The target is dCTP deaminase (dUMP-forming) from Cytophaga hutchinsonii: MILSGLEIKDKLGSDIVIEPYDDSRLNPNSYNLRLHNELLVYDNNELDMKKPNTASPLIIPEEGLLLETGKLYLGRTIEYTESHNYVPMLEGRSSIGRLGLFVHVTAGFGDVGFCGFWTLEIFCVHPIRVYPGVEICQIFYHTIEGKYENYKSGKYQHNKGIQPSLLYKDFEK

The starting antibody Fv, with heavy and light chains each numbered sequentially, is: VH: EVQLVESGGGLVKPGGSLRLSCAASGYTFDKVYMHWVRQAPGKGLEWIGYILVKSGRSHYNEKFKTRFTISVDKAKNSAYLQMNSLRAEDTAVYYCTRKDVTKKGLEYWGQGTLVTVSS VL: DIQMTQSPSSLSASVGDRVTITCRASEDLYGYLAWYQQKPGKVPKLLIYDASKLQTGVPSRFSGTGSGTDYTLTISSLQPEDVATYFCQQDVDPSNTFGQGTKLEIK

The two are predicted to dock like this:
């Protein structure tokens, strides 16, 4: 089952944390999260899944930044979230997607117990000007059935910034 | 009316421990953050940490994380600050303050309790 | 952590003057900035939240402006009871950092 927006609000301070919180971003079945002004762009056009690919910061100014097609931008949410006893999930918003701006979220199907800022994978099919603070995605919460393990020490727990891929660590035995 | 009353301050020697209390009244003690903030004499405000009353989860300023612990007792409508390994620089007035989980800013403050750490 | 720097550290002004106090953050706050007033011998009091929204019961001579990393508290016509230390505070992440304070005195 998915929590309604009223149930998300009722769970604030217990199983759900959203900071900063504002009622204006609460939807009937989700909560809108906003884009932080910092992006990362991988330094090289060719990436290797076995290597720690380096990335450089890029700041979205208040007047907006024109994103280029064919590039991956890593962003993060402004909001810090916690999810306990519920599976957090992020999805893009239809208004954003209809501009050809696509947001995949790192672990868009999140684990119970995740705490932190969400890393966003952003790309576009037309050059698009983006602005800091835009409500770029939404979070919603599923109930989970059965015994489960909490996300306590995963690669991304309590992250404070944008986290590039750590896949290369899976090849380090 | 919302009221917060700190107690438990006093004189303590370096290396000692002290437990501060914050008694809350005038609201339902559940969907709030209870913060601790301190102010050394003649200095500014320094955030220590908060606790989510309903869940009991807490977050700390890294400066204090190893020595200070925030807790709640829902039955007594109270929050606590346990301070260990106290140092002279911990001499300050300690405030409890609350924030509703849906609101912004620290709306309600206690009167503060003075902690003096000296030999 | 987000660093918060206030300017000036102290100032003196006359009753009726327009007073401004600034707060600069090391990162964008997205408007999540609060201002507090602490009168001598009193506890802090919330004045402004969300950069510009006046807390209930605060006189309209107080106002807040700003965005991004730069925020300003303004007192349009200084009154004798406004003698206090003023603090900004970011509220955009769990760490809740305060500025160092600005002491305001009457000449």
């Amino acid at each position: 089952m998915i929590l309604s927006g009223l149930e998300i609000k009722d769970k604030l301070g217990s199983d759900i944390v959203i900071e900063p919180y504002d009622d204006s971003r609460l939807n009937p079945n989700s909560y809108n999260l906003r884009l932080h002004n910092e992006l990362l762009v991988y330094d090289n056009n060719e990436l290797d899944m076995k290597k720690p690919n380096t990335a450089s910061p890029l700041i979205i100014p208040e007047e907006g930044l024109l994103l280029e097609t064919g590039k991956l931008y890593l962003g993060r949410t402004i909001e810090y979230t916690e999810s306990h006893n519920y599976v957090p999930m992020l999805e893009g918003r239809s208004s954003i997607g209809r501009l050809g701006l696509f947001v995949h979220v790192t672990a868009g199907f999140g684990d119970v117990g995740f705490c932190g800022f969400w890393t966003l994978e952003i790309f576009c099919v037309h050059p698009i000007r983006v602005y800091p603070g835009v409500e770029i995605c939404q979070i919603f919460y599923h109930t989970i059935e059965g015994k489960y393990e909490n996300y306590k020490s995963g690669k991304y727990q309590h992250n404070k910034g944008i986290q590039p891929s750590l896949l290369y660590k899976d090849f380090e035995k | 009316e919302v009221q917060l009353v700190e107690s438990g301050g006093g004189l303590v020697k370096p290396g000692g421990s002290l437990r501060l209390s914050c008694a809350a009244s005038g609201y339902t003690f559940d969907k709030v953050y209870m913060h601790w903030v301190r102010q050394a004499p003649g200095k500014g405000l320094e955030w220590i940490g908060y606790i989510l009353v309903k869940s009991g989860r807490s977050h700390y300023n890294e400066k204090f994380k190893t020595r200070f612990t925030i807790s709640v007792d829902k039955a007594k409508n109270s929050a606590y600050l346990q301070m260990n390994s106290l140092r002279a620089e911990d001499t300050a007035v300690y405030y409890c303050t609350r924030k509703d989980v849906t609101k912004k800013g620290l709306e309600y403050w206690g009167q503060g309790t003075l902690v003096t750490v000296s030999s | 952590d987000i660093q918060m720097t206030q300017s000036p550290s102290s100032l003196s002004a006359s009753v009726g003057d327009r007073v401004t106090i600034t707060c600069r953050a090391s990162e964008d706050l997205y408007g999540y900035l609060a201002w507090y007033q602490q009168k001598p011998g009193k506890v802090p009091k919330l004045l402004i939240y969300d950069a510009s929204k006046l807390q209930t019961g605060v006189p309209s001579r107080f106002s807040g402006t700003g965005s991004g990393t730069d925020y300003t508290l303004t007192i349009s016509s200084l009154q004798p009871e406004d003698v206090a230390t003023y603090f900004c505070q970011q509220d955009v992440d769990p760490s809740n950092t305060f500025g160092q304070g600005t002491k305001l005195e009457i000449k």

All structures and binding effects here are computed estimates that await experimental confirmation.

## Mutant 1

Heavy R57L with light Y30I is predicted to make a far worse binder. In CDR-H2, heavy Arg57 forms a salt bridge with target Glu82 and hydrogen-bonds to His84 and the Ser14 backbone. In CDR-L1, light Tyr30 lies against target His36, Asn37 and Ile78, hydrogen-bonding to Asn37. Aliphatic side chains cannot supply these polar interactions, but with no reliable pose we cannot divide the blame.

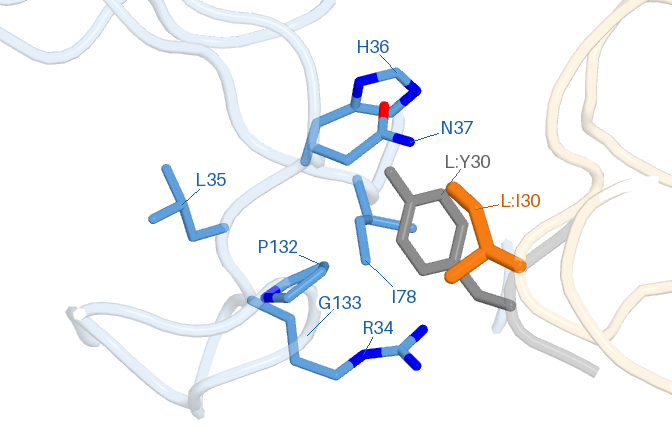
Light Y30I near target His36, Asn37 and Ile78, with the old side chain gray, the new one orange and target residues blue. In every panel, a dashed line is a polar contact in that particular model; the text counts only contacts that most of the models share.

## Mutant 2

With heavy L52S and R57E, predicted binding is much weaker than the starting design's. The pose is again uncertain. Serine may forfeit heavy Leu52's packing on target Gly13, while glutamate would face target Glu82 with a like charge.

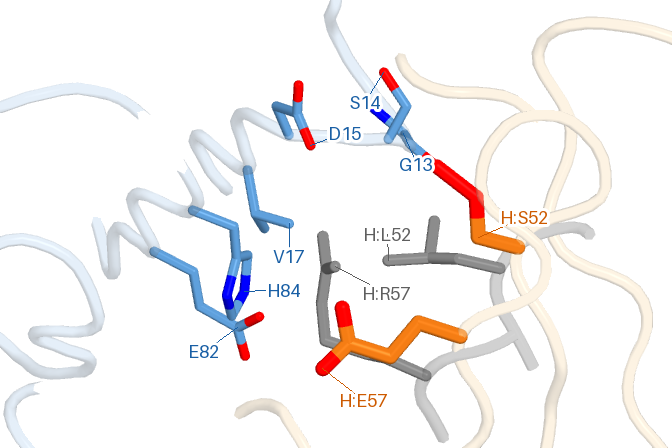
Heavy R57E and L52S near target Gly13, Ser14, Glu82 and His84.

## Mutant 3

The computed affinity of light Y32Q comes out ahead, making this the working design. The CDR-L1 tyrosine rests on target Pro20 and Arg34 and hydrogen-bonds to Arg25 and Arg34. Glutamine keeps only the Pro20 contact, so the contacts do not explain the gain. Perhaps a slimmer, flexible polar side chain fits more easily beside the arginines.

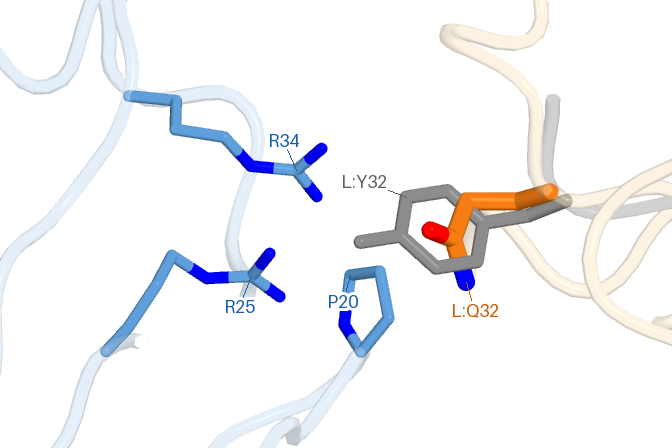
Light Y32Q beside target Pro20, Arg25 and Arg34.

## Mutant 4

Light Q32V is expected to lower affinity sharply. Valine still touches target Pro20, and heavy Lys104 even gains a hydrogen bond to the target's Tyr21 backbone. Nothing there accounts for the drop, though a short, branched hydrophobe may suit these charged surroundings poorly.

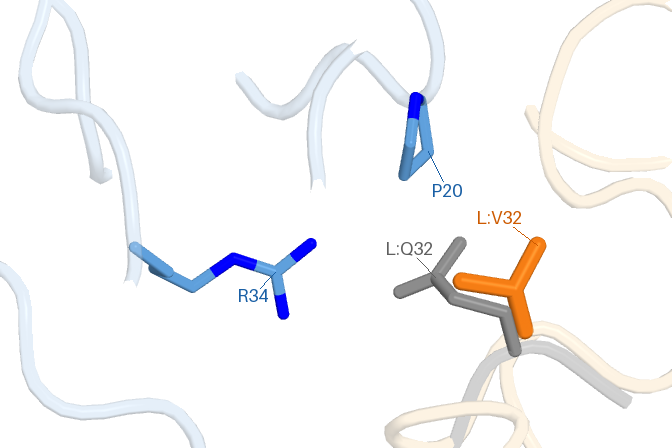
Light Q32V beside target Pro20 and Arg34.

## Mutant 5

Heavy Y33R with light V92T is predicted to bind worse. In CDR-H1, heavy Tyr33 both packs against and hydrogen-bonds to target Glu19, whereas arginine offers a salt bridge without the packing. In CDR-L3, threonine loses valine's glancing contact with target Pro20 and Ile78, while light Asp93 settles against Glu19. Either replacement could be responsible.

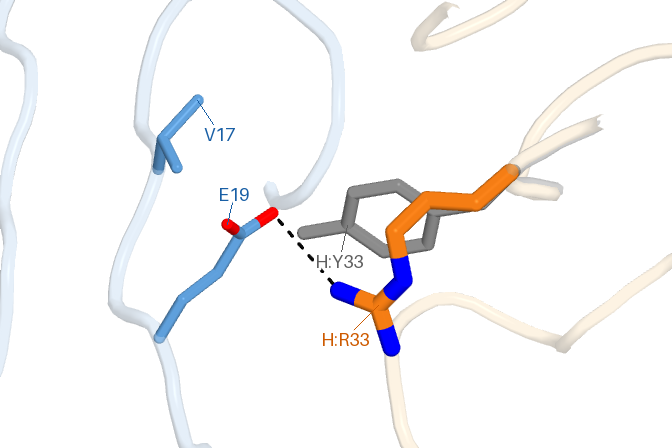
Heavy Y33R near target Val17 and Glu19.

## Mutant 6

For heavy R57L alone, modelled binding is on par with the working design, which stays unchanged. In that design heavy Arg57 merely leans on target Glu82, and leucine covers both Glu82 and Tyr80. The charge seems dispensable here, pointing to light Y30I as the trouble in mutant 1, although the background differs.

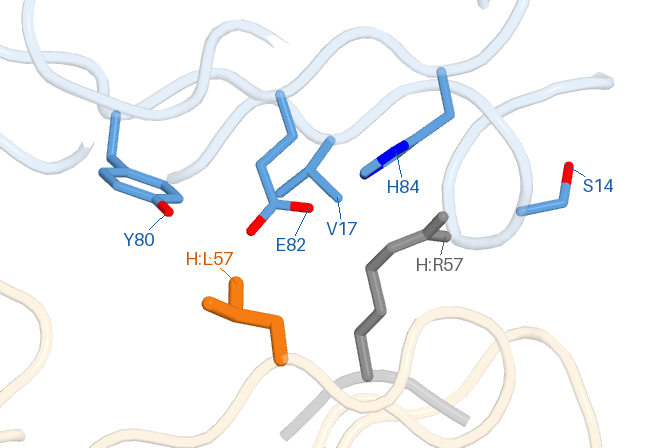
Heavy R57L near target Tyr80, Glu82 and His84.

## Mutant 7

The predicted affinity of light Y30R falls far behind. Arginine still reaches target His36 and Ile78, but gives up tyrosine's packing on Asn37 and Pro132 and its hydrogen bonds to Asn37. This patch apparently prefers a broad ring to a flexible, charged chain.

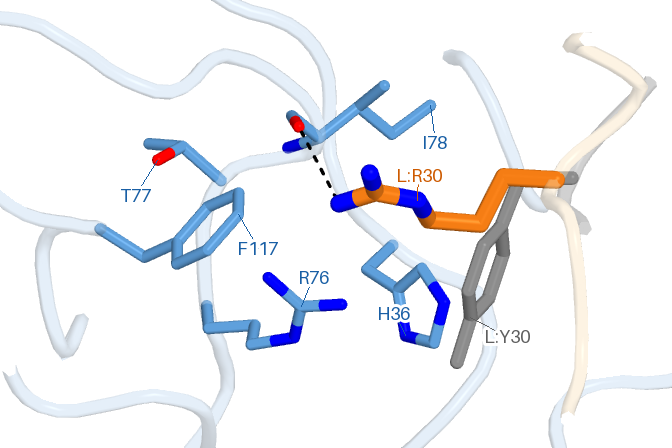
Light Y30R near target His36, Ile78 and Phe117, with the old binder laid onto the new pose.

## Mutant 8

Heavy Y33K with light Q32L is expected to weaken binding greatly. No trustworthy pose emerges. Lysine removes the ring that lies on target Glu19, and leucine puts a hydrophobe beside target Pro20 and Arg34. Both echo earlier losses, but neither is isolated.

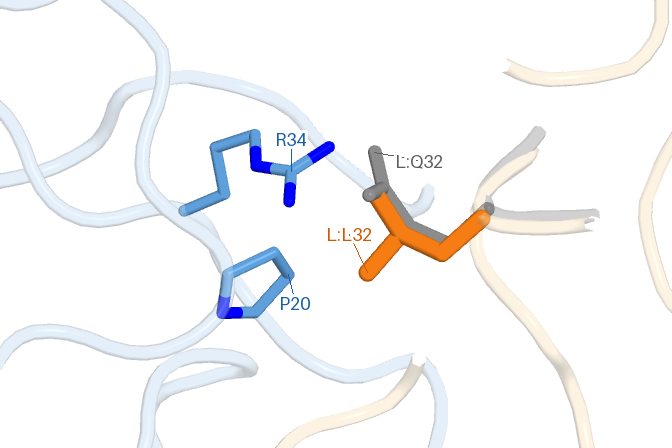
Light Q32L near target Pro20 and Arg34, with the variant laid onto the earlier design's pose.

## Mutant 9

Heavy R57A with light Y30N is predicted to be a much poorer binder. The complex cannot be placed with confidence. Alanine is likely too short to reach target Glu82, and asparagine too small to span the surface from His36 to Pro132 that tyrosine covers.

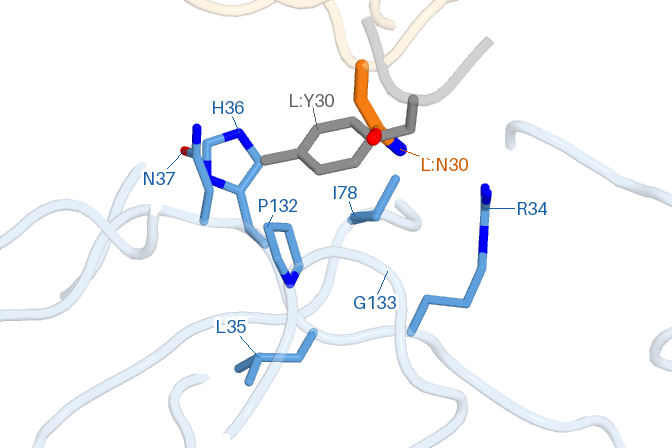
Light Y30N near target His36, Asn37, Ile78 and Pro132.

## Mutant 10

With heavy K104R and light Y30H, predicted binding is weaker. The pose shifts, and CDR-H3 position 104 trades its salt bridge with target Asp22 for one with Glu19, also touching Pro20. Histidine retains packing on target His36, Asn37 and Ile78, but loses Pro132 and hydrogen-bonds to His36 instead of Asn37. Light Asp28 picks up a bond to Asn37 and light Asp50 moves away from Asp22's like charge, evidently without compensating.

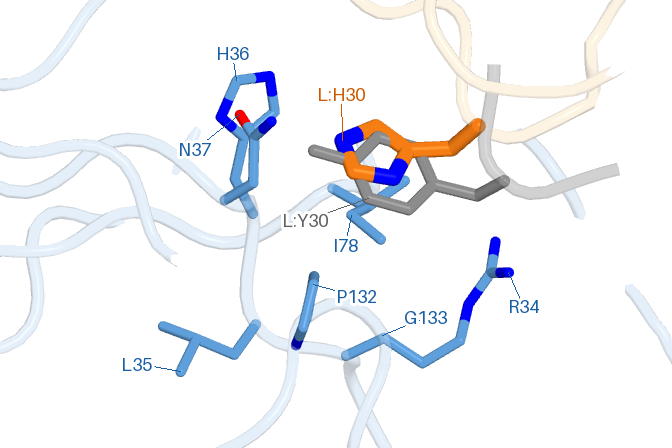
Light Y30H near target His36, Asn37, Ile78 and Pro132.

## Mutant 11

Light V92T alone comes out behind in computed affinity. Threonine is about valine's size, yet does not sustain its faint contact with target Pro20 and Ile78, suggesting that this spot prefers a nonpolar group. This could explain mutant 5, leaving the effect of heavy Y33R unresolved.

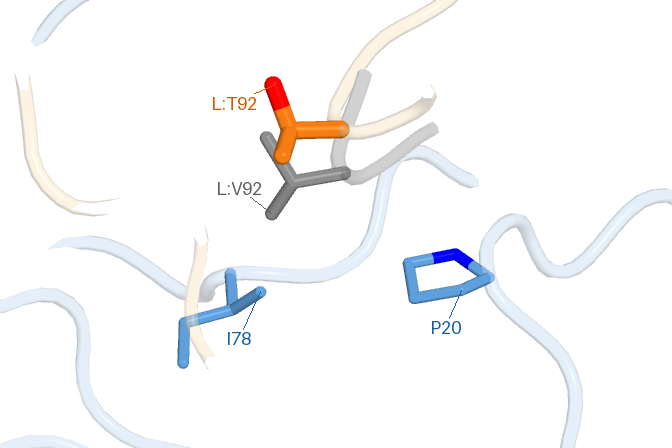
Light V92T near target Pro20 and Ile78.

## Mutant 12

Heavy S55A with light N96Y is expected to raise affinity, and both carry forward. In CDR-H2, serine only grazes target Gly13 and Ser14, whereas alanine packs against Ser14. In CDR-L3, asparagine has no stable partner, but the longer tyrosine hydrogen-bonds to target Glu19. Either or both may supply the gain.

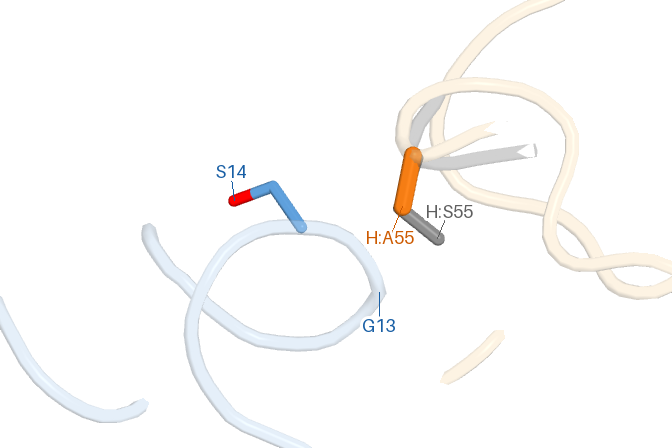
Heavy S55A beside target Gly13 and Ser14.

## Mutant 13

Light Q32E is predicted to improve binding, and it joins the working design. Glutamate preserves the packing on target Pro20 and adds salt bridges to Arg25 and Arg34. With shape almost unchanged, charge is the likely reason, apparently outweighing a new approach of light Asp28 to target Glu62.

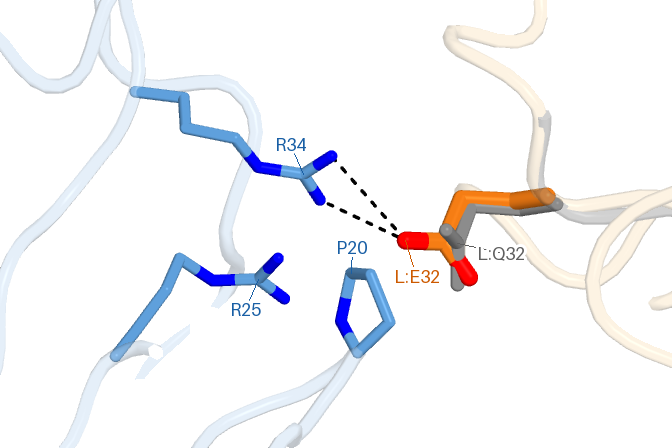
Light Q32E beside target Pro20, Arg25 and Arg34.

## Mutant 14

With heavy K54D and light Y96L, modelled binding is about level, and neither is kept. Aspartate lies on target Ser14 just as lysine does. Leucine loses the hydrogen bond to target Glu19, and heavy Tyr50 lets go of that residue too, but heavy Lys99 forms a salt bridge with it. Glu19 may simply be able to exchange partners.

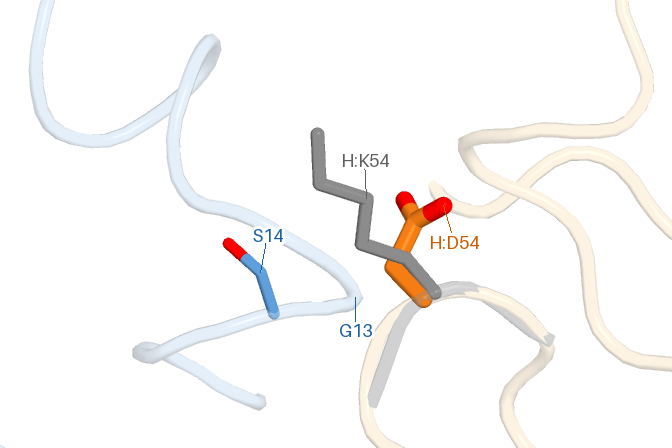
Heavy K54D beside target Gly13 and Ser14.

## Mutant 15

The predicted affinity of light E32H with light V92N lags far behind. Histidine stays on target Pro20 but leaves only a hydrogen bond to Arg34 in place of the salt bridges. Asparagine brushes target Glu19, Pro20 and Ile78 much as valine does, and heavy Lys99 again takes over from heavy Tyr50 at Glu19. The lost charge is a plausible cause, though polarity at light 92 may also cost something.

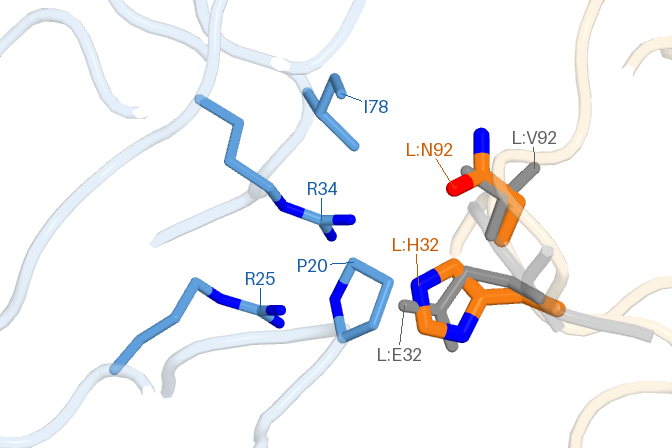
Light E32H and V92N near target Pro20, Arg25, Arg34 and Ile78.

## Mutant 16

Light Y30F is expected to leave affinity intact, and the working design keeps tyrosine. Phenylalanine loses the hydrogen bonds to target Asn37 and the Gly133 contact, but still covers His36, Asn37, Ile78 and Pro132. Light Asp28 also moves clear of target Glu62. The ring seems to matter more than its hydroxyl.

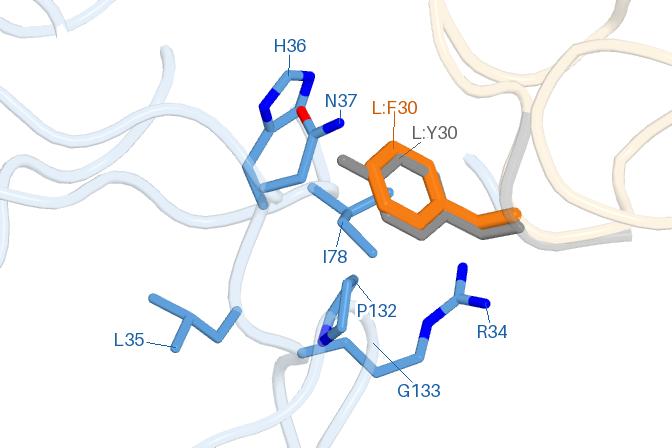
Light Y30F near target His36, Asn37, Ile78 and Pro132.

## What the target wants

The best design is mutant 13, carrying heavy S55A, light Y32E and light N96Y. It has a confidently modelled interface and is predicted to bind far better than the start.

Its sequence is: VH: EVQLVESGGGLVKPGGSLRLSCAASGYTFDKVYMHWVRQAPGKGLEWIGYILVKAGRSHYNEKFKTRFTISVDKAKNSAYLQMNSLRAEDTAVYYCTRKDVTKKGLEYWGQGTLVTVSS VL: DIQMTQSPSSLSASVGDRVTITCRASEDLYGELAWYQQKPGKVPKLLIYDASKLQTGVPSRFSGTGSGTDYTLTISSLQPEDVATYFCQQDVDPSYTFGQGTKLEIK

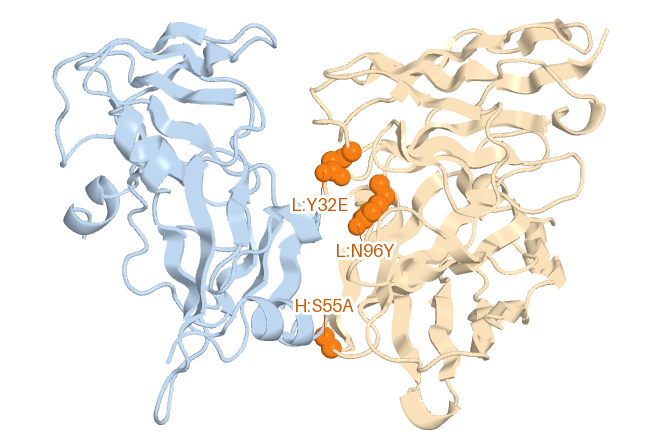
The final complex, with the target pale blue, the binder pale orange and side chains that differ from the start as orange spheres.

The predictions most clearly favor two features of CDR-L1: tyrosine or phenylalanine at light 30, spread over target His36, Asn37, Ile78 and Pro132, and glutamate at light 32, paired with target Arg25 and Arg34. They also favor nonpolar valine at light 92 and, as a pair, heavy Ala55 and light Tyr96.

In the best model, heavy Tyr33, heavy Tyr50 and light Tyr96 all hydrogen-bond to target Glu19, while heavy Lys31 and Lys104 pair with target Asp10 and Asp22, though none of these is tested singly. Heavy Arg57 again bridges to target Glu82, but leucine serves about as well in an earlier background.

The predictions argue against arginine at light 30, valine at light 32 and threonine at light 92. More tentatively, since the evidence comes from paired replacements, they discourage smaller side chains at light 30, leucine or histidine at light 32, basic residues at heavy 33, and glutamate or alanine at heavy 57.